# A nanobody against formylmethanofuran dehydrogenase subunit D

The target was formylmethanofuran dehydrogenase subunit D: MTLNAILITGRTINQGATIENKTSSDYQEATAYCELNPKDIGILGISPGSRVLVKTDHGDVVVKLKENIGNPDGMAFIPMGPWANAVVDPDTKGCGMPGFKGIPARIEPTDKKVLLMKELIARYK

The starting nanobody, numbered sequentially along its chain, was: QVQLQESGGGLVQPGGSLRLSCIASGRTSIIDLMGWFRQVPGKERTFVSGIILELDRTYYVNSVKGRFTISRDRAKNTVYLQMNSLKPEDTAVYYCAAKNFGSSEVYWGQGTQVTVSS

Predicted complex (target, then binder):
Amino acid sequence: MTLNAILITGRTINQGATIENKTSSDYQEATAYCELNPKDIGILGISPGSRVLVKTDHGDVVVKLKENIGNPDGMAFIPMGPWANAVVDPDTKGCGMPGFKGIPARIEPTDKKVLLMKELIARYK
Amino acid sequence: QVQLQESGGGLVQPGGSLRLSCIASGRTSIIDLMGWFRQVPGKERTFVSGIILELDRTYYVNSVKGRFTISRDRAKNTVYLQMNSLKPEDTAVYYCAAKNFGSSEVYWGQGTQVTVSS
Repeated sequence: MTLNAILITGRTINQGATIENKTSSDYQEATAYCELNPKDIGILGISPGSRVLVKTDHGDVVVKLKENIGNPDGMAFIPMGPWANAVVDPDTKGCGMPGFKGIPARIEPTDKKVLLMKELIARYK
Repeated sequence: QVQLQESGGGLVQPGGSLRLSCIASGRTSIIDLMGWFRQVPGKERTFVSGIILELDRTYYVNSVKGRFTISRDRAKNTVYLQMNSLKPEDTAVYYCAAKNFGSSEVYWGQGTQVTVSS
């Protein structure tokens, strides 16, 4: 199943705690995920913690799926960072500038791995 | 740390309108999202509408699109839900909700009753 959503990126409190070691597994867990609410996860037919491929007009990335009951229907959220950068406009980086409204995204289950930061950097150099 | 106070609920006839208000107080600088959920007795609380405060990006459940409009007043830390063309199935307790990005913790108001009945 494929989900259409509007992708939003932003900073989180948890990633601030790990930013000094961006190559750590803690930083990856704090930033390499896509949040969806339970209803939208149900459309995908998979469990939280599964891997998803997120595609936009700017690229694609594999991240882990997280559930967040408080998020709106149709919102996909990936924390600002290396994985989100793979799918946002490089000029704006998905920031909260005036006029930014989110990015159309397609989301589907995948067996592909979540790339490590060094693998992401090599891919998009 | 964040307190939410709803108002504006009431009894209306089908086709009528109501405007709900939600005032946020406390540490409001951490709030990224505000919105509305609703609950019918015996059922779980479900999403109605939300707004990302920095972007004014709005979200709606399909059943309310074109009838409900969410908006905000930045100076008053207030979010509104304008509910037009109300139907009996819109009858519920409406809860204001607020959260920051990536957090599983949701701040809830106490709820306001909306009843649509002839």

Every structure described here, and every gain, loss or lack of effect, was computed rather than measured.

## R57Y and K99L

Combining R57Y in CDR2 with K99L in CDR3 made the modelled interaction much weaker. Binder R57 had rested against target I6 and K101 and hydrogen-bonded to the latter's backbone, while binder K99 had touched target G70 and hydrogen-bonded to N71. Leucine has no side-chain donor for that bond, a possible cause, but the variant gave no reliable pose to inspect.

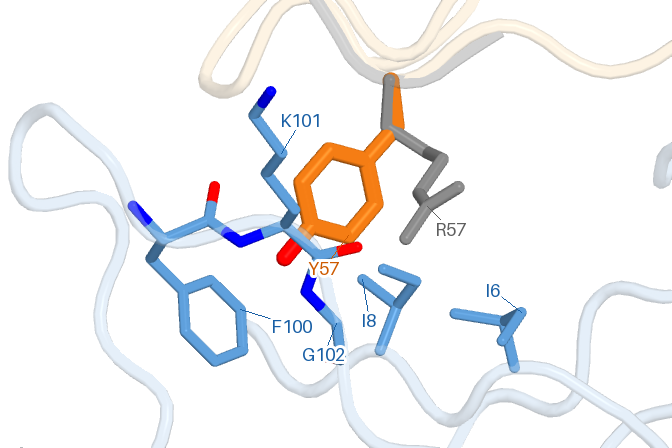
R57Y on the parent pose, with the old side chain gray, the new one orange, and target residues including I6, I8 and K101 blue. Each close-up shows one of several predicted models, with close polar atoms joined by dashes; the description keeps to bonds found in a majority of the models.

## L33F, Y59D, K99Y and F101D

Together, L33F, Y59D, K99Y and F101D were expected to reduce affinity sharply. Binder L33, Y59 and F101 had covered a nonpolar target surface that included I6, I8, P72, M75 and F77. The new contacts could not be established, but burying two carboxylates there would probably be costly.

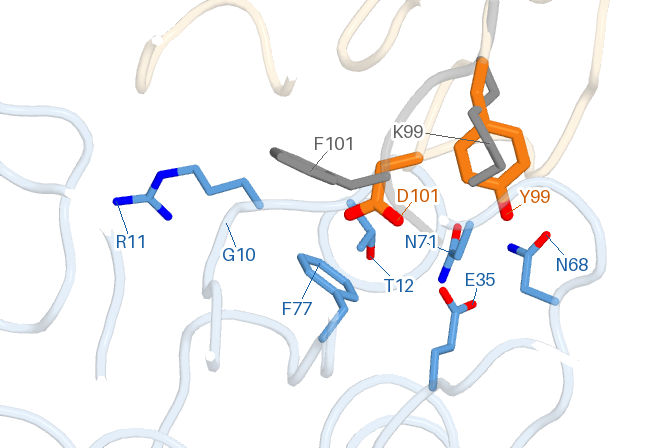
F101D and K99Y on the parent pose, near target T12, E35, N71 and F77.

## L55F and Y59R

With L55F and Y59R, both in CDR2, the modelled interaction became far weaker, and no dependable complex emerged. Binder L55 had lain against target I8 and F100, and binder Y59 against target I6, P72, G74 and M75. The bulkier ring, the charge on a nonpolar patch, or both may have been responsible.

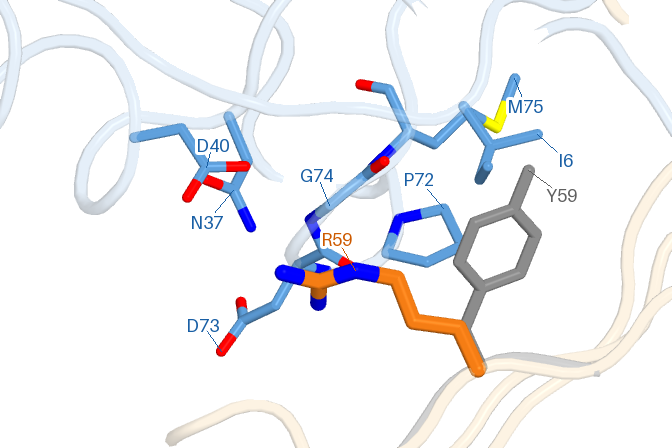
Y59R on the parent pose, beside target I6, P72, D73 and M75.

## L55R, K99Y, S103K and S104K

The variant carrying L55R, K99Y, S103K and S104K suffered a large loss of predicted affinity and could not be placed with confidence. It put a charge where leucine had met target I8 and F100, and removed the lysine that bonded to target N71. Two long side chains also replaced serines beside target N68, to which binder S103 had made a backbone hydrogen bond.

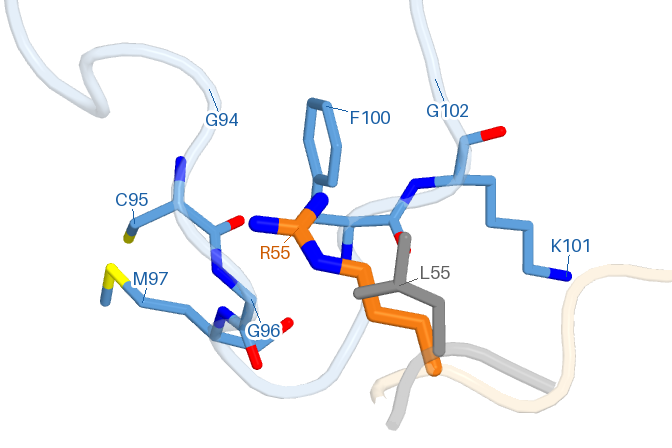
L55R on the parent pose, near target M97, F100 and K101.

## E54D, L55K, K99F and S103T

E54D, L55K, K99F and S103T greatly weakened the modelled interaction, leaving its geometry uncertain. Binder E54 had held no steady contact, and threonine could in principle keep the backbone bond of S103. Suspicion therefore fell on the new lysine beside target I8 and F100, and on the phenylalanine, whose side chain could not hydrogen-bond to target N71.

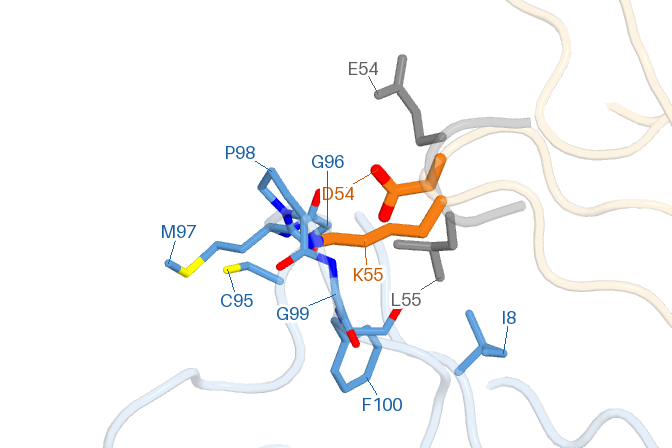
L55K and E54D on the parent pose, with target I8, M97 and F100.

## R57F, K99Y and G102A

A steep fall in affinity was predicted for R57F, K99Y and G102A. Aromatic rings replaced the donors to target K101 and N71, and a methyl group was added where binder G102 had grazed target T12, Y33, E35, N68 and F77. Lost bonds and crowding were both plausible, though no trustworthy pose was available to distinguish them.

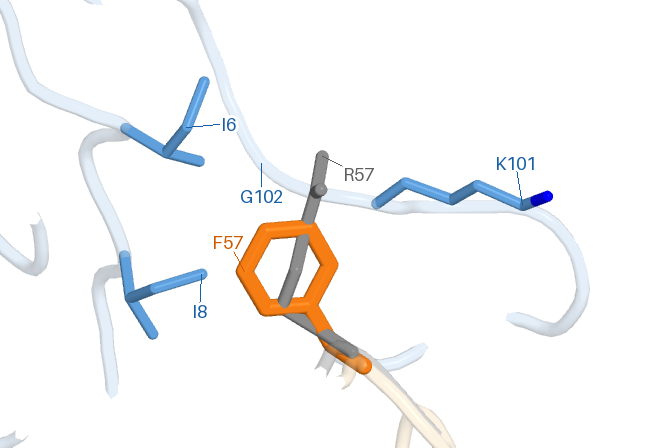
R57F on the parent pose, beside target I6, I8 and K101.

## I52F, Y59N and S103I

After I52F, Y59N and S103I, the modelled interaction was much weaker and had no well-defined arrangement. Phenylalanine may have fitted poorly where binder I52 had met target I8. The small, polar asparagine was also unlikely to replace the tyrosine's contacts with target P72 and M75.

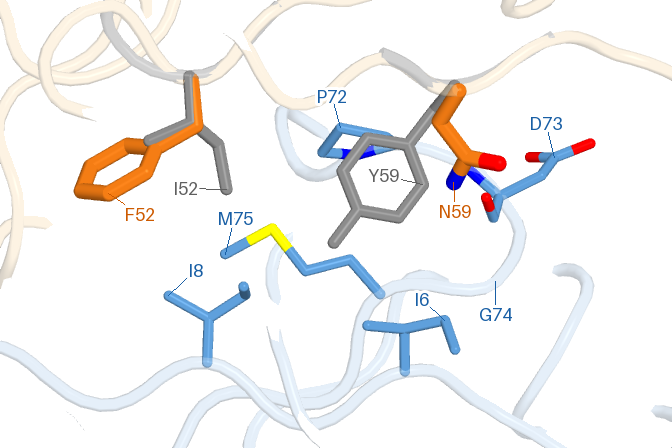
Y59N and I52F on the parent pose, with target I6, I8, P72 and M75.

## L55I, Y59I, K99R and F101L

L55I, Y59I, K99R and F101L made the modelled interaction stronger, and this variant became the parent sequence. Binder R99 kept the hydrogen bond to target N71 and added a salt bridge with E35, consistent with the ability of arginine's broad guanidinium group to serve two partners.

The other three side chains were nonpolar. Binder I55 met target F100 and K101, binder I59 retained only target P72, and binder L101 exchanged target I8 and M75 for F100 while keeping F77. CDR3 also gained a backbone hydrogen bond from G102 to target I13 and lost the one from S103 to target N68. The salt bridge was an attractive explanation, but no change was tested alone.

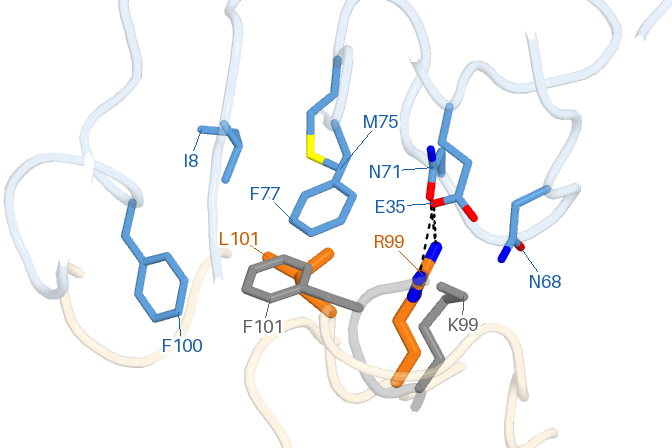
F101L and K99R, with target E35, N71, F77 and F100.

## E54D, S103R and S104R

Predicted affinity stayed about level with E54D, S103R and S104R, so the parent sequence was retained. Binder R103 rested on target I13. Binder R104 kept the serine's backbone bond to target N68 and added a salt bridge with E35, a contact with K66 and a hydrogen bond to the E67 backbone. Binder positions 52 and 54, however, lost touch with target F100, which may have offset these gains.

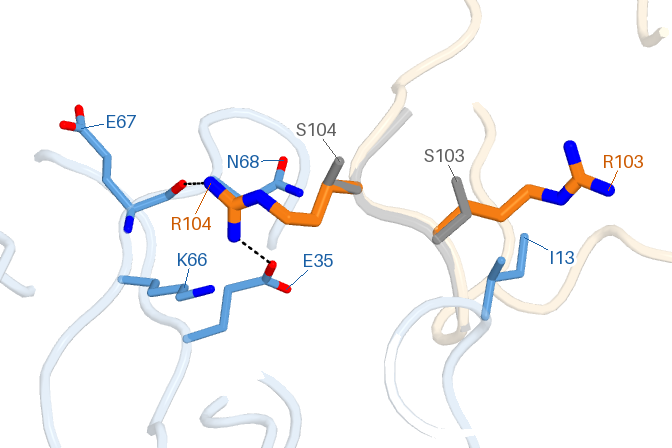
S104R and S103R, with target I13, E35, K66, E67 and N68.

## E54W and S104T

The pair E54W and S104T was expected to reduce affinity greatly. In the parent sequence, E54 had leaned on target F100 and the S104 backbone had bonded to target N68. The large indole may have been hard to accommodate, or the branched threonine may have disturbed CDR3. Without a credible pose, the contacts did not settle the cause.

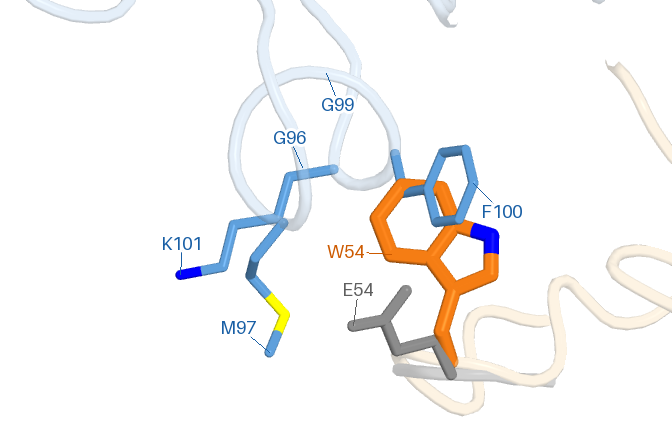
E54W on the parent pose, near target M97, G99 and F100.

## R99M and G102H

R99M and G102H left the modelled interaction far weaker and its structure unresolved. Methionine could not reproduce the arginine's polar bonds to target E35 and N71. Histidine added bulk where the glycine backbone had approached closely enough to hydrogen-bond to target I13.

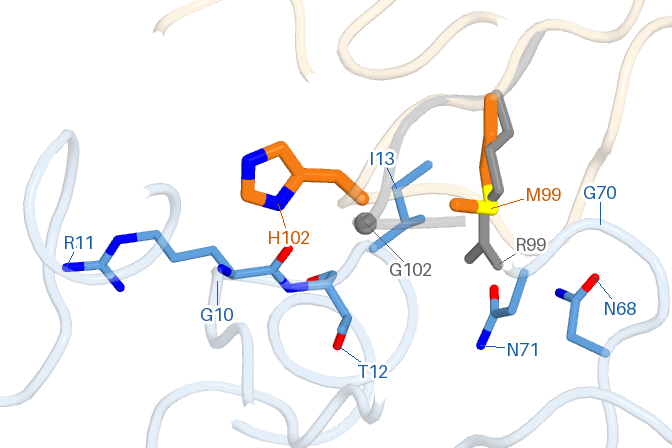
R99M and G102H on the parent pose, with target T12, I13, N68 and N71.

## L101V and V106Y

Predicted affinity dropped heavily with L101V and V106Y, and no convincing placement was found. Binder L101 had reached target F77 and F100, which valine was perhaps too short to do. Binder V106 had sat against target G70, where tyrosine may have lacked room.

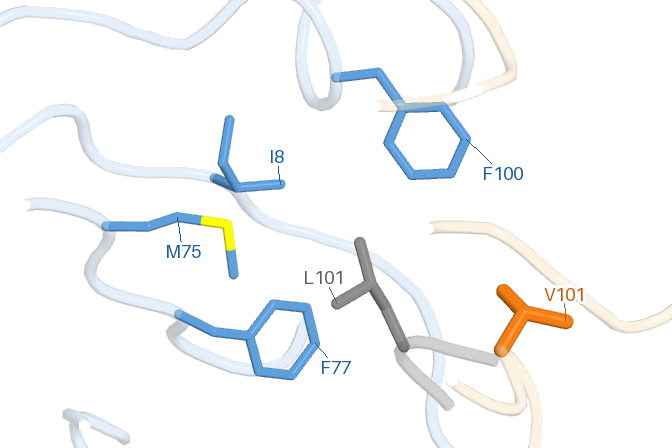
L101V on the parent pose, among target I8, M75, F77 and F100.

## E54D and S103E

E54D with S103E was expected to enhance affinity, and both changes entered the parent sequence. Binder E103 lay against target I13, which serine had only brushed. Binder residues 32, 52, 54 and 101 lost contact with target F100, while binder I52 and I59 gained target M75 and the I55 backbone bonded to target K101. E54D had also appeared in the neutral arginine variant, hinting that the CDR3 residues made the difference, although these mixed contacts offered no clear reason.

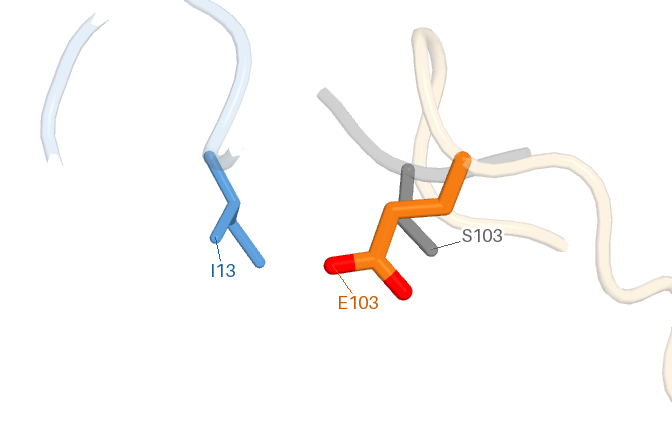
S103E beside target I13.

## T28V, R57L and E105P

The modelled interaction grew stronger with T28V, R57L and E105P, and all three were carried forward. Binder L57 only skimmed target I6 and I8, and the hydrogen bonds from binder positions 55 and 57 to target K101 disappeared, so these appeared dispensable. Meanwhile, binder D32, I52 and L101 regained target F100. Positions 28 and 105 made no steady contact before or after. Proline may have stiffened CDR3 usefully, but its contribution was not isolated.

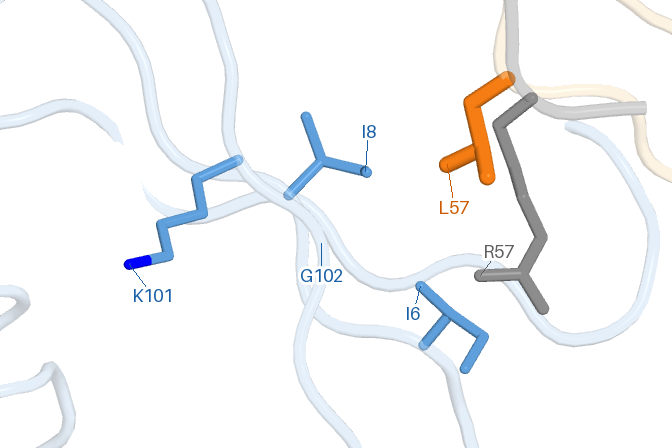
R57L, with target I6, I8 and K101.

## I59Y, R99E and S104G

Introducing I59Y, R99E and S104G severely weakened the modelled interaction and yielded no reliable complex. R99E put a negative charge at the position that had paired with target E35, making repulsion a likely cause. Glycine may also have loosened the backbone that bonded to target N68. Tyrosine at binder position 59 was a weaker suspect, having contacted target P72 and M75 in the starting design.

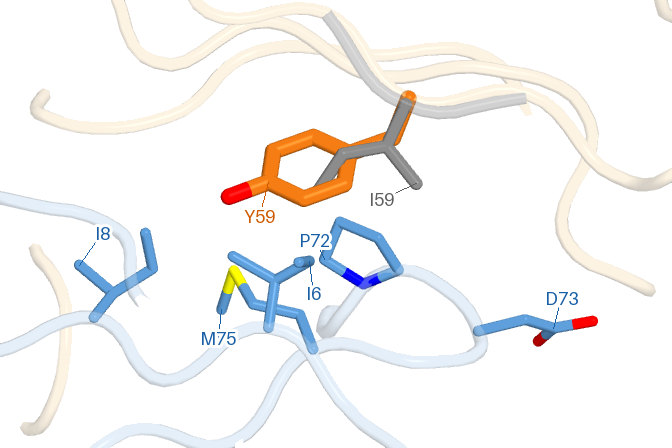
I59Y on the parent pose, near target I6, P72 and M75.

## The final design and the target's preferences

The best design carried T28V, E54D, L55I, R57L, Y59I, K99R, F101L, S103E and E105P, and its modelled interaction was far stronger than that of the starting nanobody.

Its sequence was: QVQLQESGGGLVQPGGSLRLSCIASGRVSIIDLMGWFRQVPGKERTFVSGIILDIDLTIYVNSVKGRFTISRDRAKNTVYLQMNSLKPEDTAVYYCAARNLGESPVYWGQGTQVTVSS

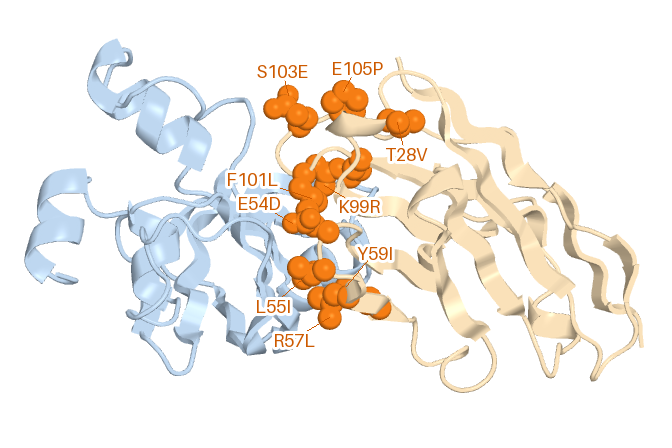
The final complex, with the target pale blue, the binder pale orange and the side chains that differ from the start as orange spheres.

The predictions favored a positively charged hydrogen-bond donor at binder position 99. In the confidently modelled final complex, arginine there paired with target E35, bonded to N71 and lay against N68 and G70. Every variant with an uncharged or acidic residue at this position fared far worse, although each carried other changes too.

Around that polar anchor, the predictions favored medium-sized aliphatic side chains: binder I52, I55 and L101 on target F100, with L101 also reaching F77, and binder L33 and I59 on target P72, with I59 also reaching M75. Binder D32 and D54 touched target F100 as well. The nanobody's framework aromatics F37, F47 and W108, together with V106, covered the target loop from I69 to D73, and the backbone of binder S104 bonded to target N68.

The disfavored combinations included those with charged or small polar residues at binder positions 55, 59 or 101, new aromatic bulk at 33, 52, 54, 55, 57 or 106, or a replacement for binder G102. Because the changes always came in groups, these were patterns rather than rules for single residues. Overall, the predictions favored keeping the charge opposite target E35 and meeting the neighboring nonpolar surface with side chains of moderate size.